Ribonuclease VapC posed a problem of mixed chemistry. At the site considered here, leucines and a phenylalanine lay among arginines, acidic groups and exposed backbone, so a binder had to cover nonpolar surface without leaving polar groups unpaired.

Target sequence: MTTSGMTEPGTRGILDTSVLIAADVTPIPGQLAISVVSLAELRFGVLVAKDSTARSARLARLVALERRFDPLPVDESVADSYGRLAARVVEVGRQPRARVMDLLIAATAHAHGAAVYTRNVADFADLEDLVRVVPA

Starting minibinder, 63 residues: MTEEEKRNSPRGRLRRLPGYEELKEAGMSLNALYIAYQAQHGEKSQWVTLFSEEEYEELEAER

This is the structural model for those sequences.
């Protein structure tokens, strides 16, 4: 898609963890969701914060996300999508276990017909014919 | 834009967010700040629109 830098209003997107933590993400239009996998990563980030200022800021972000979003679960539909995406990773000679979190987020997007918004487009490059990936 | 419209714009709403300056300095993006604003109004949803089409166009016009 030659227009990949422009997000259409009314589309569905999953925000990956990189987008949730980055300071310099421009406004994202459309219907947005988060995966329960990102909440796991954010909860880990609160617990490993190296000082109380960092911990407080990460906690404030997590609380706001949890109040606004009902996170999408890893259900049977996501499990089916994961199998398909992980098989593709094997087909291209790579290890799906090295990237389980990213694959679960992408599988969530695949199961919902949604794009993945990410700061790390290269991490999803082998999946782009199965899942639309949008740089944020 | 009227004064009422400015107050109710996305940026006007953010000026009323308690702790806005601290959160912005802590590295929260405009998306994250607006999530915090909307969280004060209480409804959880699986699918969330942060900016209406009109609000998004206003933000893009300011760039």
């Amino acid at each position: 898609m030659t227009t990949s830098g422009m997000t259409e209003p009314g589309t569905r997107g999953i925000l990956d963890t990189s987008v949730l933590i980055a300071a310099d993400v421009t406004p994202i239009p459309g219907q947005l969701a988060i995966s329960v996998v990102s909440l796991a990563e954010l909860r880990f980030g609160v617990l490993v914060a190296k000082d109380s200022t960092a911990r407080s800021a990460r906690l404030a972000r997590l609380v706001a996300l949890e109040r606004r979003f009902d996170p999408l679960p890893v259900d049977e539909s996501v499990a089916d999508s994961y199998g398909r995406l992980a098989a593709r990773v094997v087909e291209v000679g790579r290890q799906p276990r090295a990237r389980v979190m990213d694959l679960l987020i992408a599988a969530t997007a695949h199961a919902h017909g949604a794009a993945v918004y990410t700061r790390n487009v290269a991490d999803f490059a082998d999946l782009e014919d199965l899942v639309r990936v949008v740089p944020a | 834009m009227t004064e009422e419209e400015k107050r109710n714009s996305p940026r006007g709403r953010l000026r009323r967010l308690p702790g806005y300056e601290e959160l912005k300095e802590a590295g929260m993006s405009l998306n994250a700040l607006y999530i915090a604003y909307q969280a004060q109004h209480g409804e959880k949803s699986q699918w969330v629109t942060l900016f209406s089409e009109e609000e998004y166009e206003e933000l893009e016009a300011e760039r």

All structures and effects on binding described here were computed, and none was tested experimentally. Each design was built on the baseline, the best binder up to that point, and its changes were dropped unless it improved on that baseline.

## Design 1

Glutamine went in place of Ile35 and alanine in place of Val48. Both originals packed against target Arg68 and Phe69. With these changes present, the binder's hold was predicted to loosen greatly. No reliable bound arrangement emerged, perhaps because too much nonpolar contact was removed.

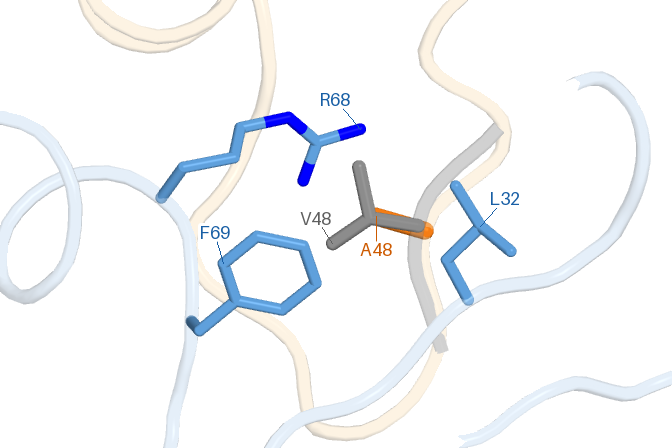
Alanine (orange) in place of Val48 (gray), with target Leu32, Arg68 and Phe69 (blue). Dashes in these pictures mark polar contacts in a single prediction; the description keeps to bonds found in a majority of the models.

## Design 2

Tyrosine went in place of Ile35, which touched target Ala64, Leu65, Arg68 and Phe69. Modelling indicated a much weaker interface. Tyrosine met target Leu20 and Leu65, and binder Asn31 rearranged its hydrogen bonds, suggesting that the larger ring displaced the helix.

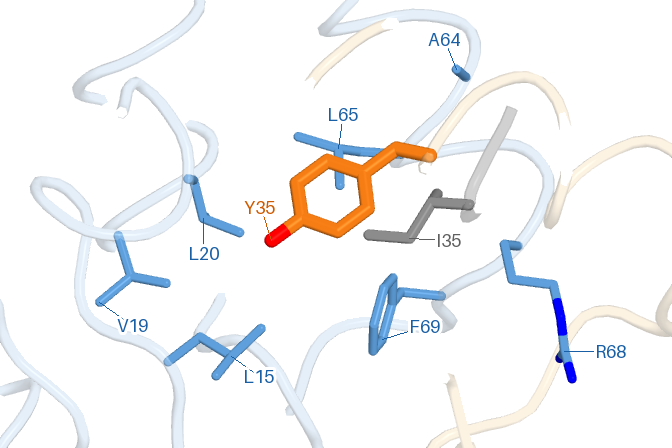
Tyrosine in place of Ile35, with target Leu20, Leu65 and Phe69.

## Design 3

Glutamate went in place of Gln40, which only grazed target Arg67. After this change, the binder was expected to bind tighter. Glutamate formed a salt bridge with that arginine, probably helping by adding opposite charge without extra bulk. This became the baseline.

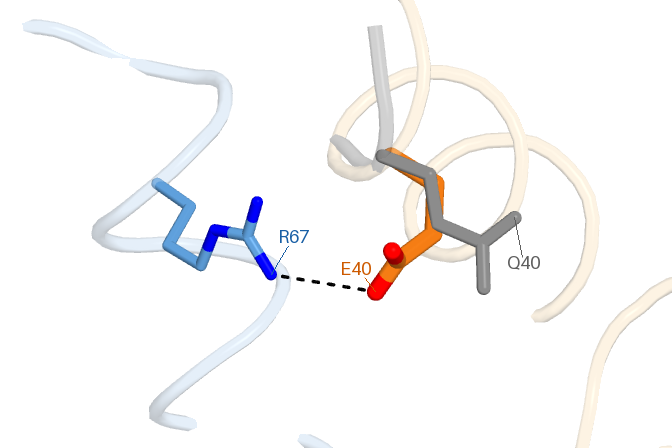
Glutamate in place of Gln40, with target Arg67.

## Design 4

Phenylalanine went in place of Met28, which rested on target Arg61, and leucine in place of Ala32, which had no lasting contact. Together they favored predicted binding, and both were kept. Phenylalanine covered target Ala60 and Arg61, while leucine reached target Leu20 and Leu65. Either or both may have helped by burying more nonpolar surface.

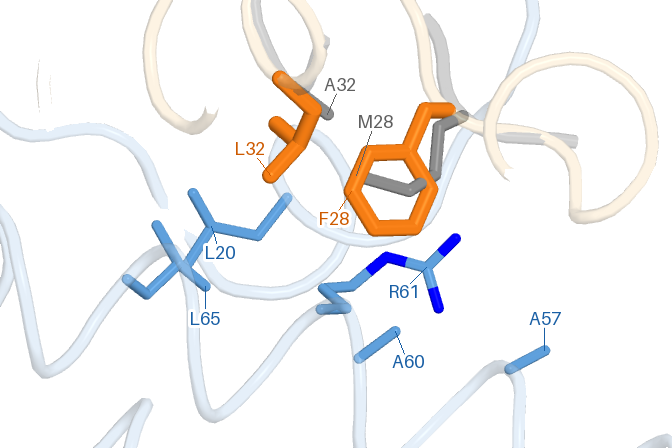
Phenylalanine in place of Met28 and leucine in place of Ala32, with target Leu20, Ala60, Arg61 and Leu65.

## Design 5

This design put glutamate in place of Lys24, proline in place of Gln46 and arginine in place of Glu58. Only Gln46 had steady partners, target Asp70 and Leu72. The variant was predicted to associate about as readily as the baseline. Proline kept only the Asp70 contact, and neither reversed charge engaged the target.

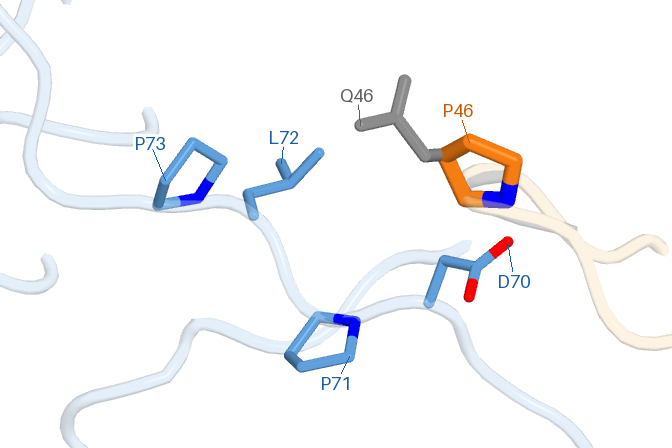
Proline in place of Gln46, with target Asp70 and Leu72.

## Design 6

Proline in place of Gln46 was then tried alone. It was computed to be roughly neutral for binding. Contact with target Leu72 again disappeared, while binder Lys44 traded packing on target Phe69 for a salt bridge with Asp70, possibly an even exchange.

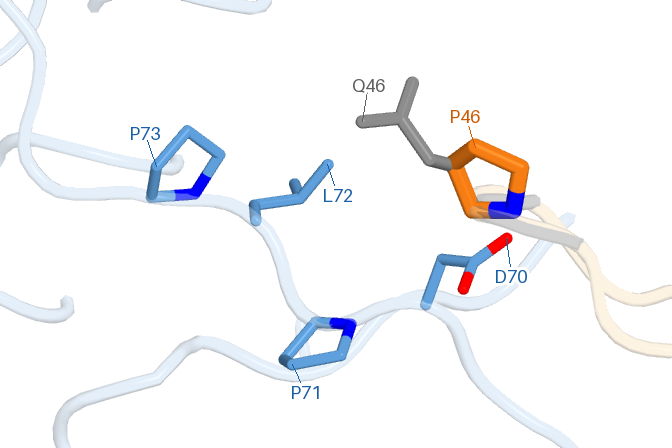
Proline in place of Gln46, with target Asp70 through Pro73.

## Design 7

Arginine went in place of Phe28, tryptophan in place of Leu30 and glycine in place of Val48. The originals lay against target Arg61, Pro27 and Phe69, respectively. The predicted hold loosened sharply, and no dependable complex was found. Charge repulsion, crowding or a floppier loop could each have contributed.

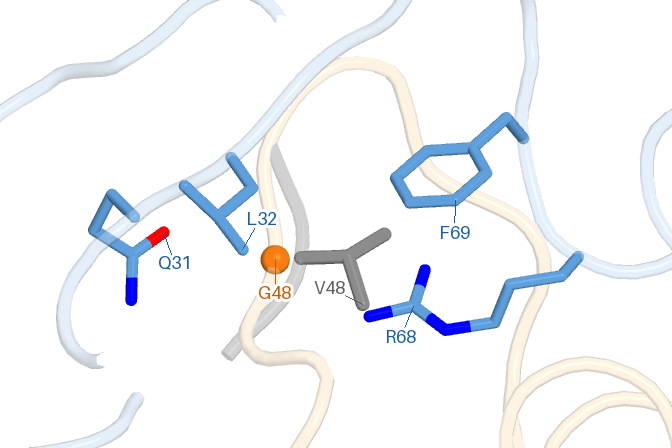
Glycine in place of Val48, with target Leu32, Arg68 and Phe69.

## Design 8

Phenylalanine went in place of Ala36, which scarcely reached target Ala64. The modelled interface remained about as strong. The ring packed on that alanine, but binder Glu40 lost its salt bridge and binder Asn31 a hydrogen bond, perhaps cancelling the gain.

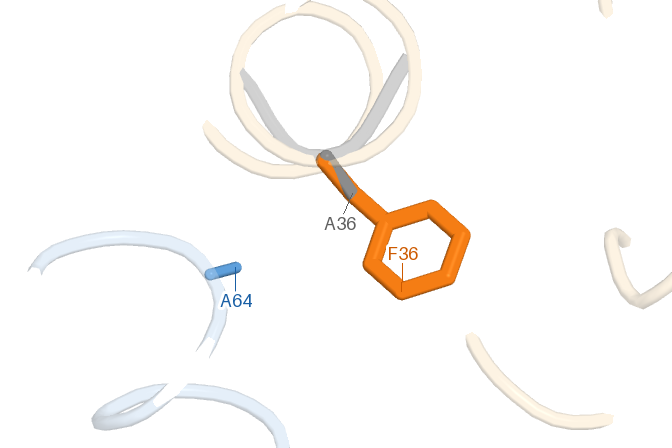
Phenylalanine in place of Ala36, with target Ala64.

## Design 9

Threonine went in place of Leu50, which touched target Leu32, and histidine in place of Arg63, which touched target Thr26. Afterward, the binder was expected to bind far more loosely. Threonine only brushed the target and histidine made no steady contact, so lost packing at either position could have been responsible.

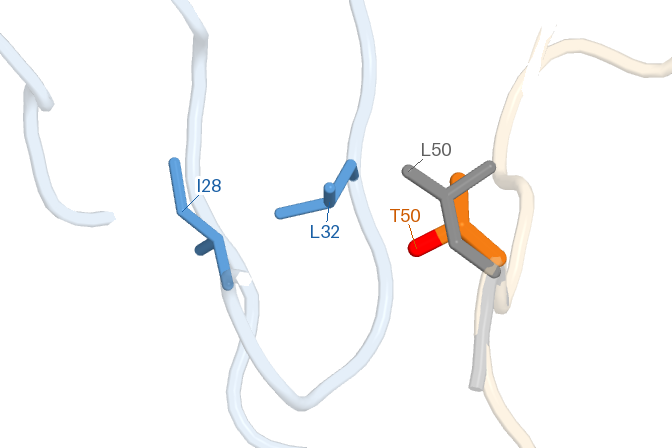
Threonine in place of Leu50, with target Ile28 and Leu32.

## Design 10

This design put leucine in place of Asn31 and methionine in place of both Ala36 and Gln46. Asn31 had hydrogen-bonded to the backbone of target Val25, Thr26 and Ile28. The combination disfavored predicted binding. The methionines touched the same partners as their predecessors, but leucine merely rested on target Val25. Its side chain's inability to hydrogen-bond was a plausible cause.

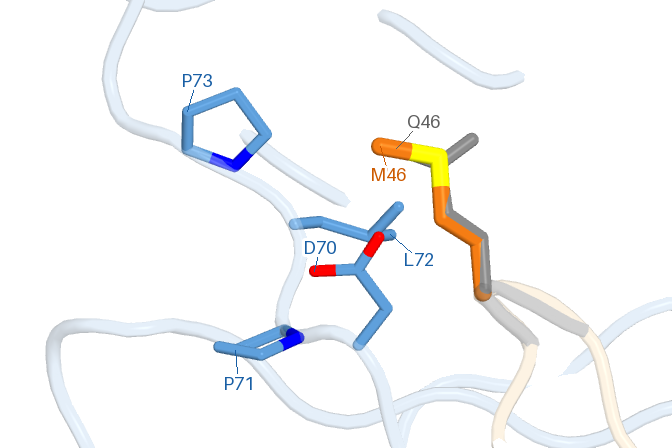
Methionine in place of Gln46, with target Asp70 and Leu72.

## Design 11

Tyrosine went in place of both binder Leu32 and Trp47, and tryptophan in place of Gln38. The leucine had touched target Leu20 and Leu65, Gln38 had hydrogen-bonded to target Arg68, and Trp47 had nestled among target residues including Ile14 and His112. The variant was predicted to associate much less readily.

Binder Tyr32 shifted to target Arg61, binder Trp38 lost the hydrogen bond, and binder Tyr47 bonded to target His112 but missed Ile14. Any of these could have mattered.

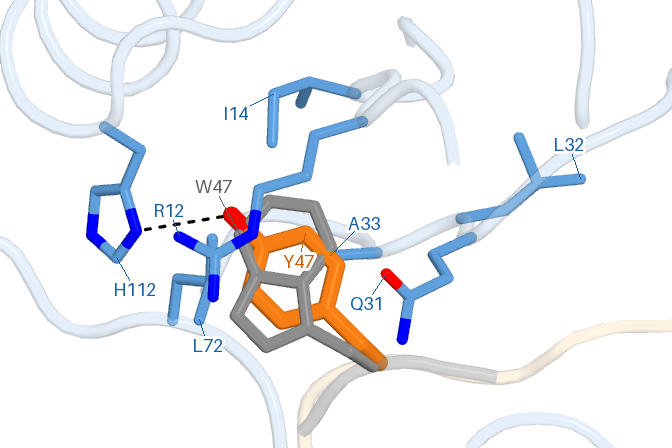
Tyrosine in place of Trp47, with target Arg12, Ile14, Leu72 and His112.

## Design 12

Asparagine went in place of both Leu23 and Phe28, and tryptophan in place of Ala26. The originals faced the target helix bearing Ala57, Ala60 and Arg61. These changes severely hindered computed binding. Tryptophan kept contact with target Ala57, but neither asparagine held that helix, suggesting a loss of useful nonpolar cover.

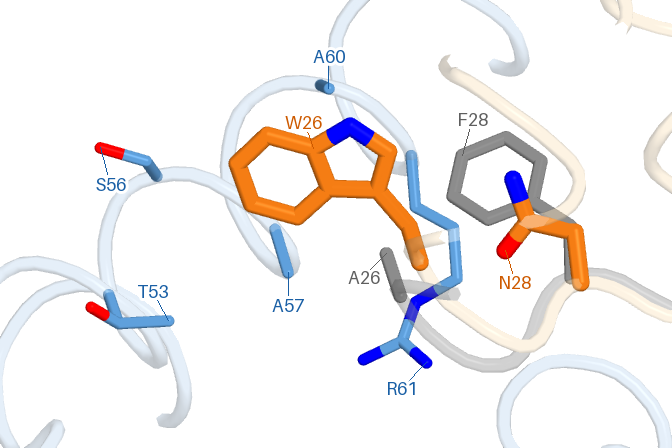
Asparagine in place of Phe28 and tryptophan in place of Ala26, with target Ala57, Ala60 and Arg61.

## Design 13

Aspartate alone went in place of Phe28, which covered target Ala60 and Arg61. With it present, the hold was predicted to loosen greatly. Aspartate formed no salt bridge and only skimmed target Ala23. The arginine apparently served better as a packing surface than as a charge partner.

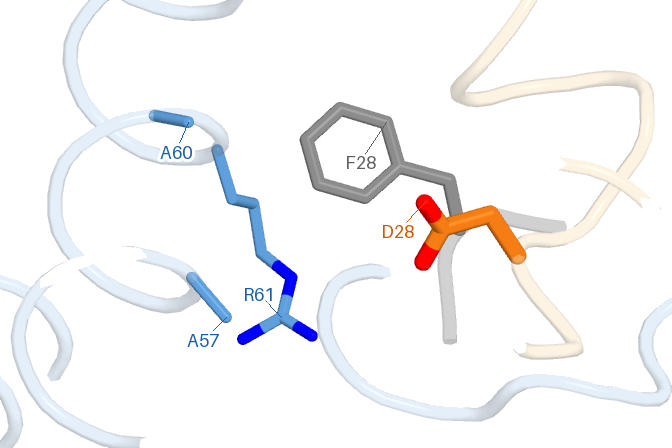
Aspartate in place of Phe28, with target Ala57, Ala60 and Arg61.

## Design 14

Glutamate went in place of Thr49, which lightly touched target Gly30 and Gln31. Modelling left the interface about as strong. Glutamate made the same faint contacts, so this side chain probably contributed little.

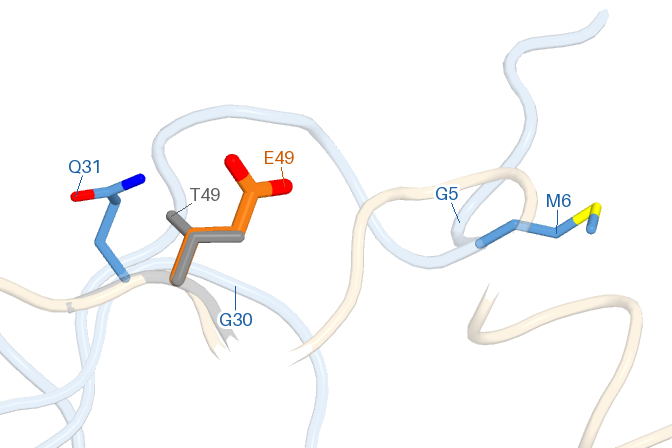
Glutamate in place of Thr49, with target Gly30 and Gln31.

## Design 15

Valine went in place of Pro10, glutamate in place of Gly42 and proline in place of Gln46. Only Gln46 had steady contacts, with target Asp70 and Leu72. The binder was then expected to bind tighter, and all three changes entered the baseline.

Glutamate packed against target Arg68, proline touched target Asp70, and valine found no partner. Glutamate beside a positive residue was the likeliest contributor, though no design isolated it.

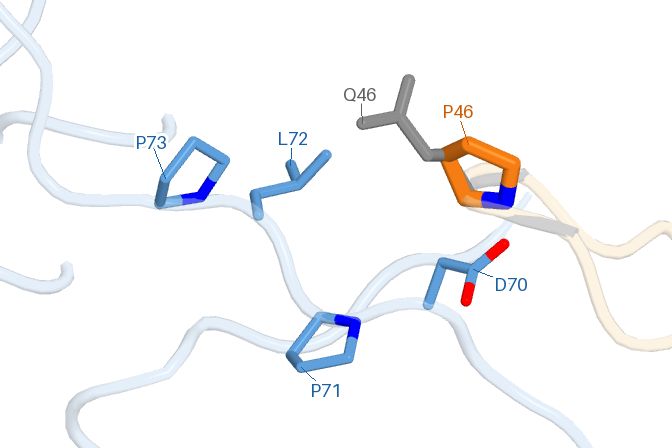
Proline in place of Gln46, with target Asp70 and Leu72.

## Design 16

Arginine went in place of both Lys44 and Val48, and lysine in place of Leu59. The originals' partners included target Asp70, Arg68 and Pro27, respectively. The changes strongly disfavored predicted binding. No trustworthy bound structure emerged, but a bulky positive group beside target Arg68 may have been hard to accommodate.

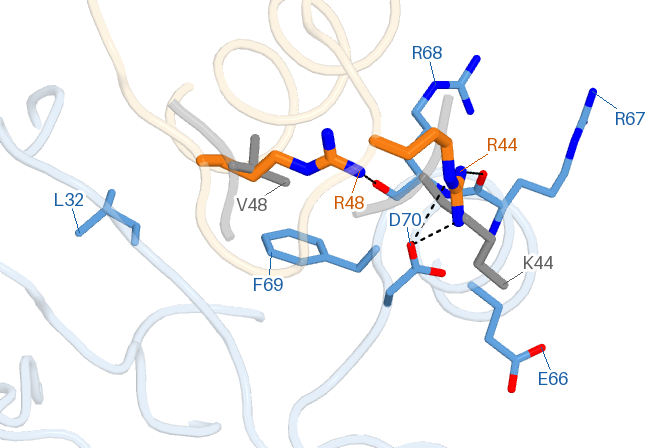
Arginine in place of Val48 and Lys44, with target Arg68, Phe69 and Asp70.

## Design 17

Aspartate went in place of Lys44, which bonded to target Asp70 and the Glu66 backbone, and tryptophan in place of Glu53, which touched target Pro9. The variant was predicted to associate far less readily. Tryptophan met target Thr3, aspartate disengaged, and neighboring backbone bonds to target Arg68 vanished. Repulsion from target Asp70 may have dislodged the loop.

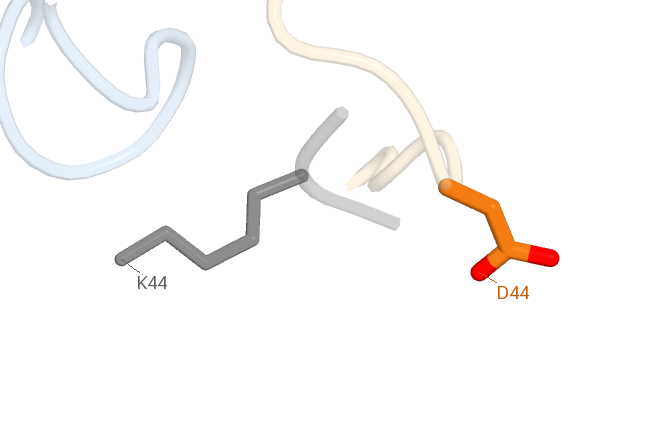
Aspartate in place of Lys44, with the old binder overlaid on the new pose.

## Design 18

Alanine went in place of Phe28, tyrosine in place of Glu40 and aspartate in place of Ser45. The originals had engaged target Arg61, Arg67 and Arg68, respectively. The combination hindered computed binding. Aspartate preserved serine's backbone hydrogen bonds, so the lost ring packing and salt bridge seemed likelier causes.

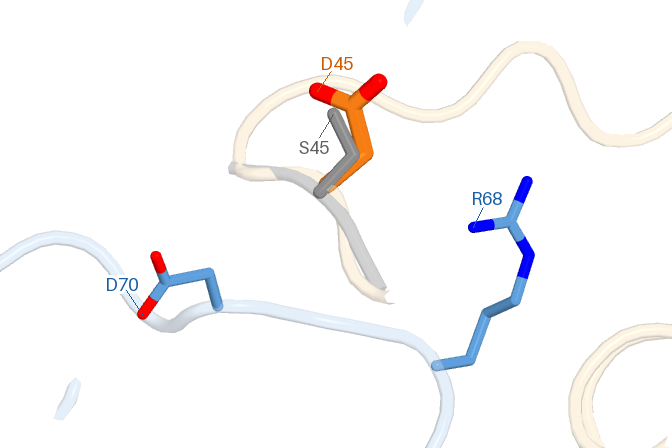
Aspartate in place of Ser45, with target Arg68 and Asp70.

## Design 19

Glutamine returned in place of Pro46, which touched target Asp70, and serine went in place of Thr49, which grazed target Gly30 and Gln31. The predicted hold stayed about the same. Glutamine regained target Leu72 and serine remained peripheral, again suggesting that both positions were tolerant.

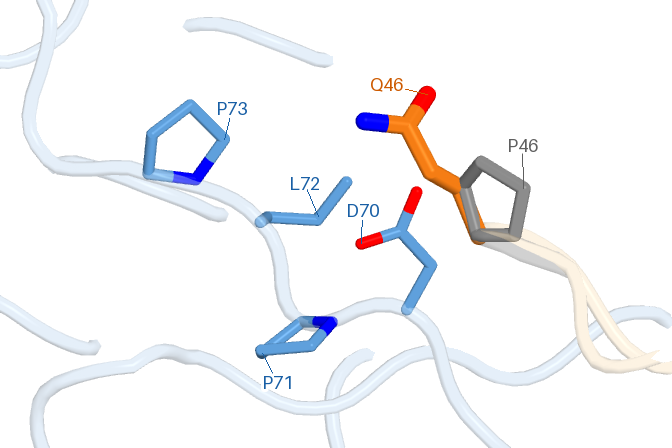
Glutamine in place of Pro46, with target Asp70 and Leu72.

## What the predictions favored

Design 15 was the best overall and was predicted to bind far better than the start. It carried forward Val10, Phe28, Leu32, Glu40, Glu42 and Pro46.

Final sequence: MTEEEKRNSVRGRLRRLPGYEELKEAGFSLNLLYIAYQAEHEEKSPWVTLFSEEEYEELEAER

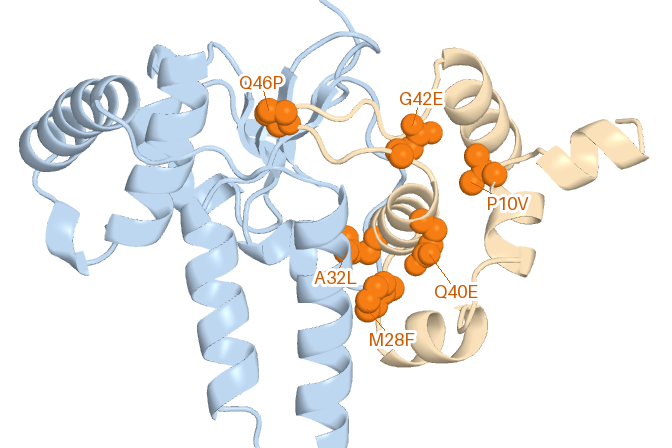
The final complex, with the target pale blue, the binder pale orange and side chains differing from the start as orange spheres.

The predictions favored nonpolar side chains of fitting size along the target helix: binder Phe28, Leu32 and Ile35. In the following binder loop, they favored a broad tryptophan at 47, valine at 48 and leucine at 50, although these were only varied alongside other positions.

Around this core, they favored polar groups with specific partners: binder Asn31 against target backbone, binder Gln38, Glu40 and Glu42 by target Arg67 and Arg68, and binder Lys44 by target Asp70. Binder positions 36, 46 and 49 allowed some variety.

The clearest things to avoid were aspartate at binder position 28 and tyrosine at 35. Combined changes also argued against shrinking the side chain at 28, removing the amide at 31, reversing the charge at 44, and placing a tiny or charged residue at 48.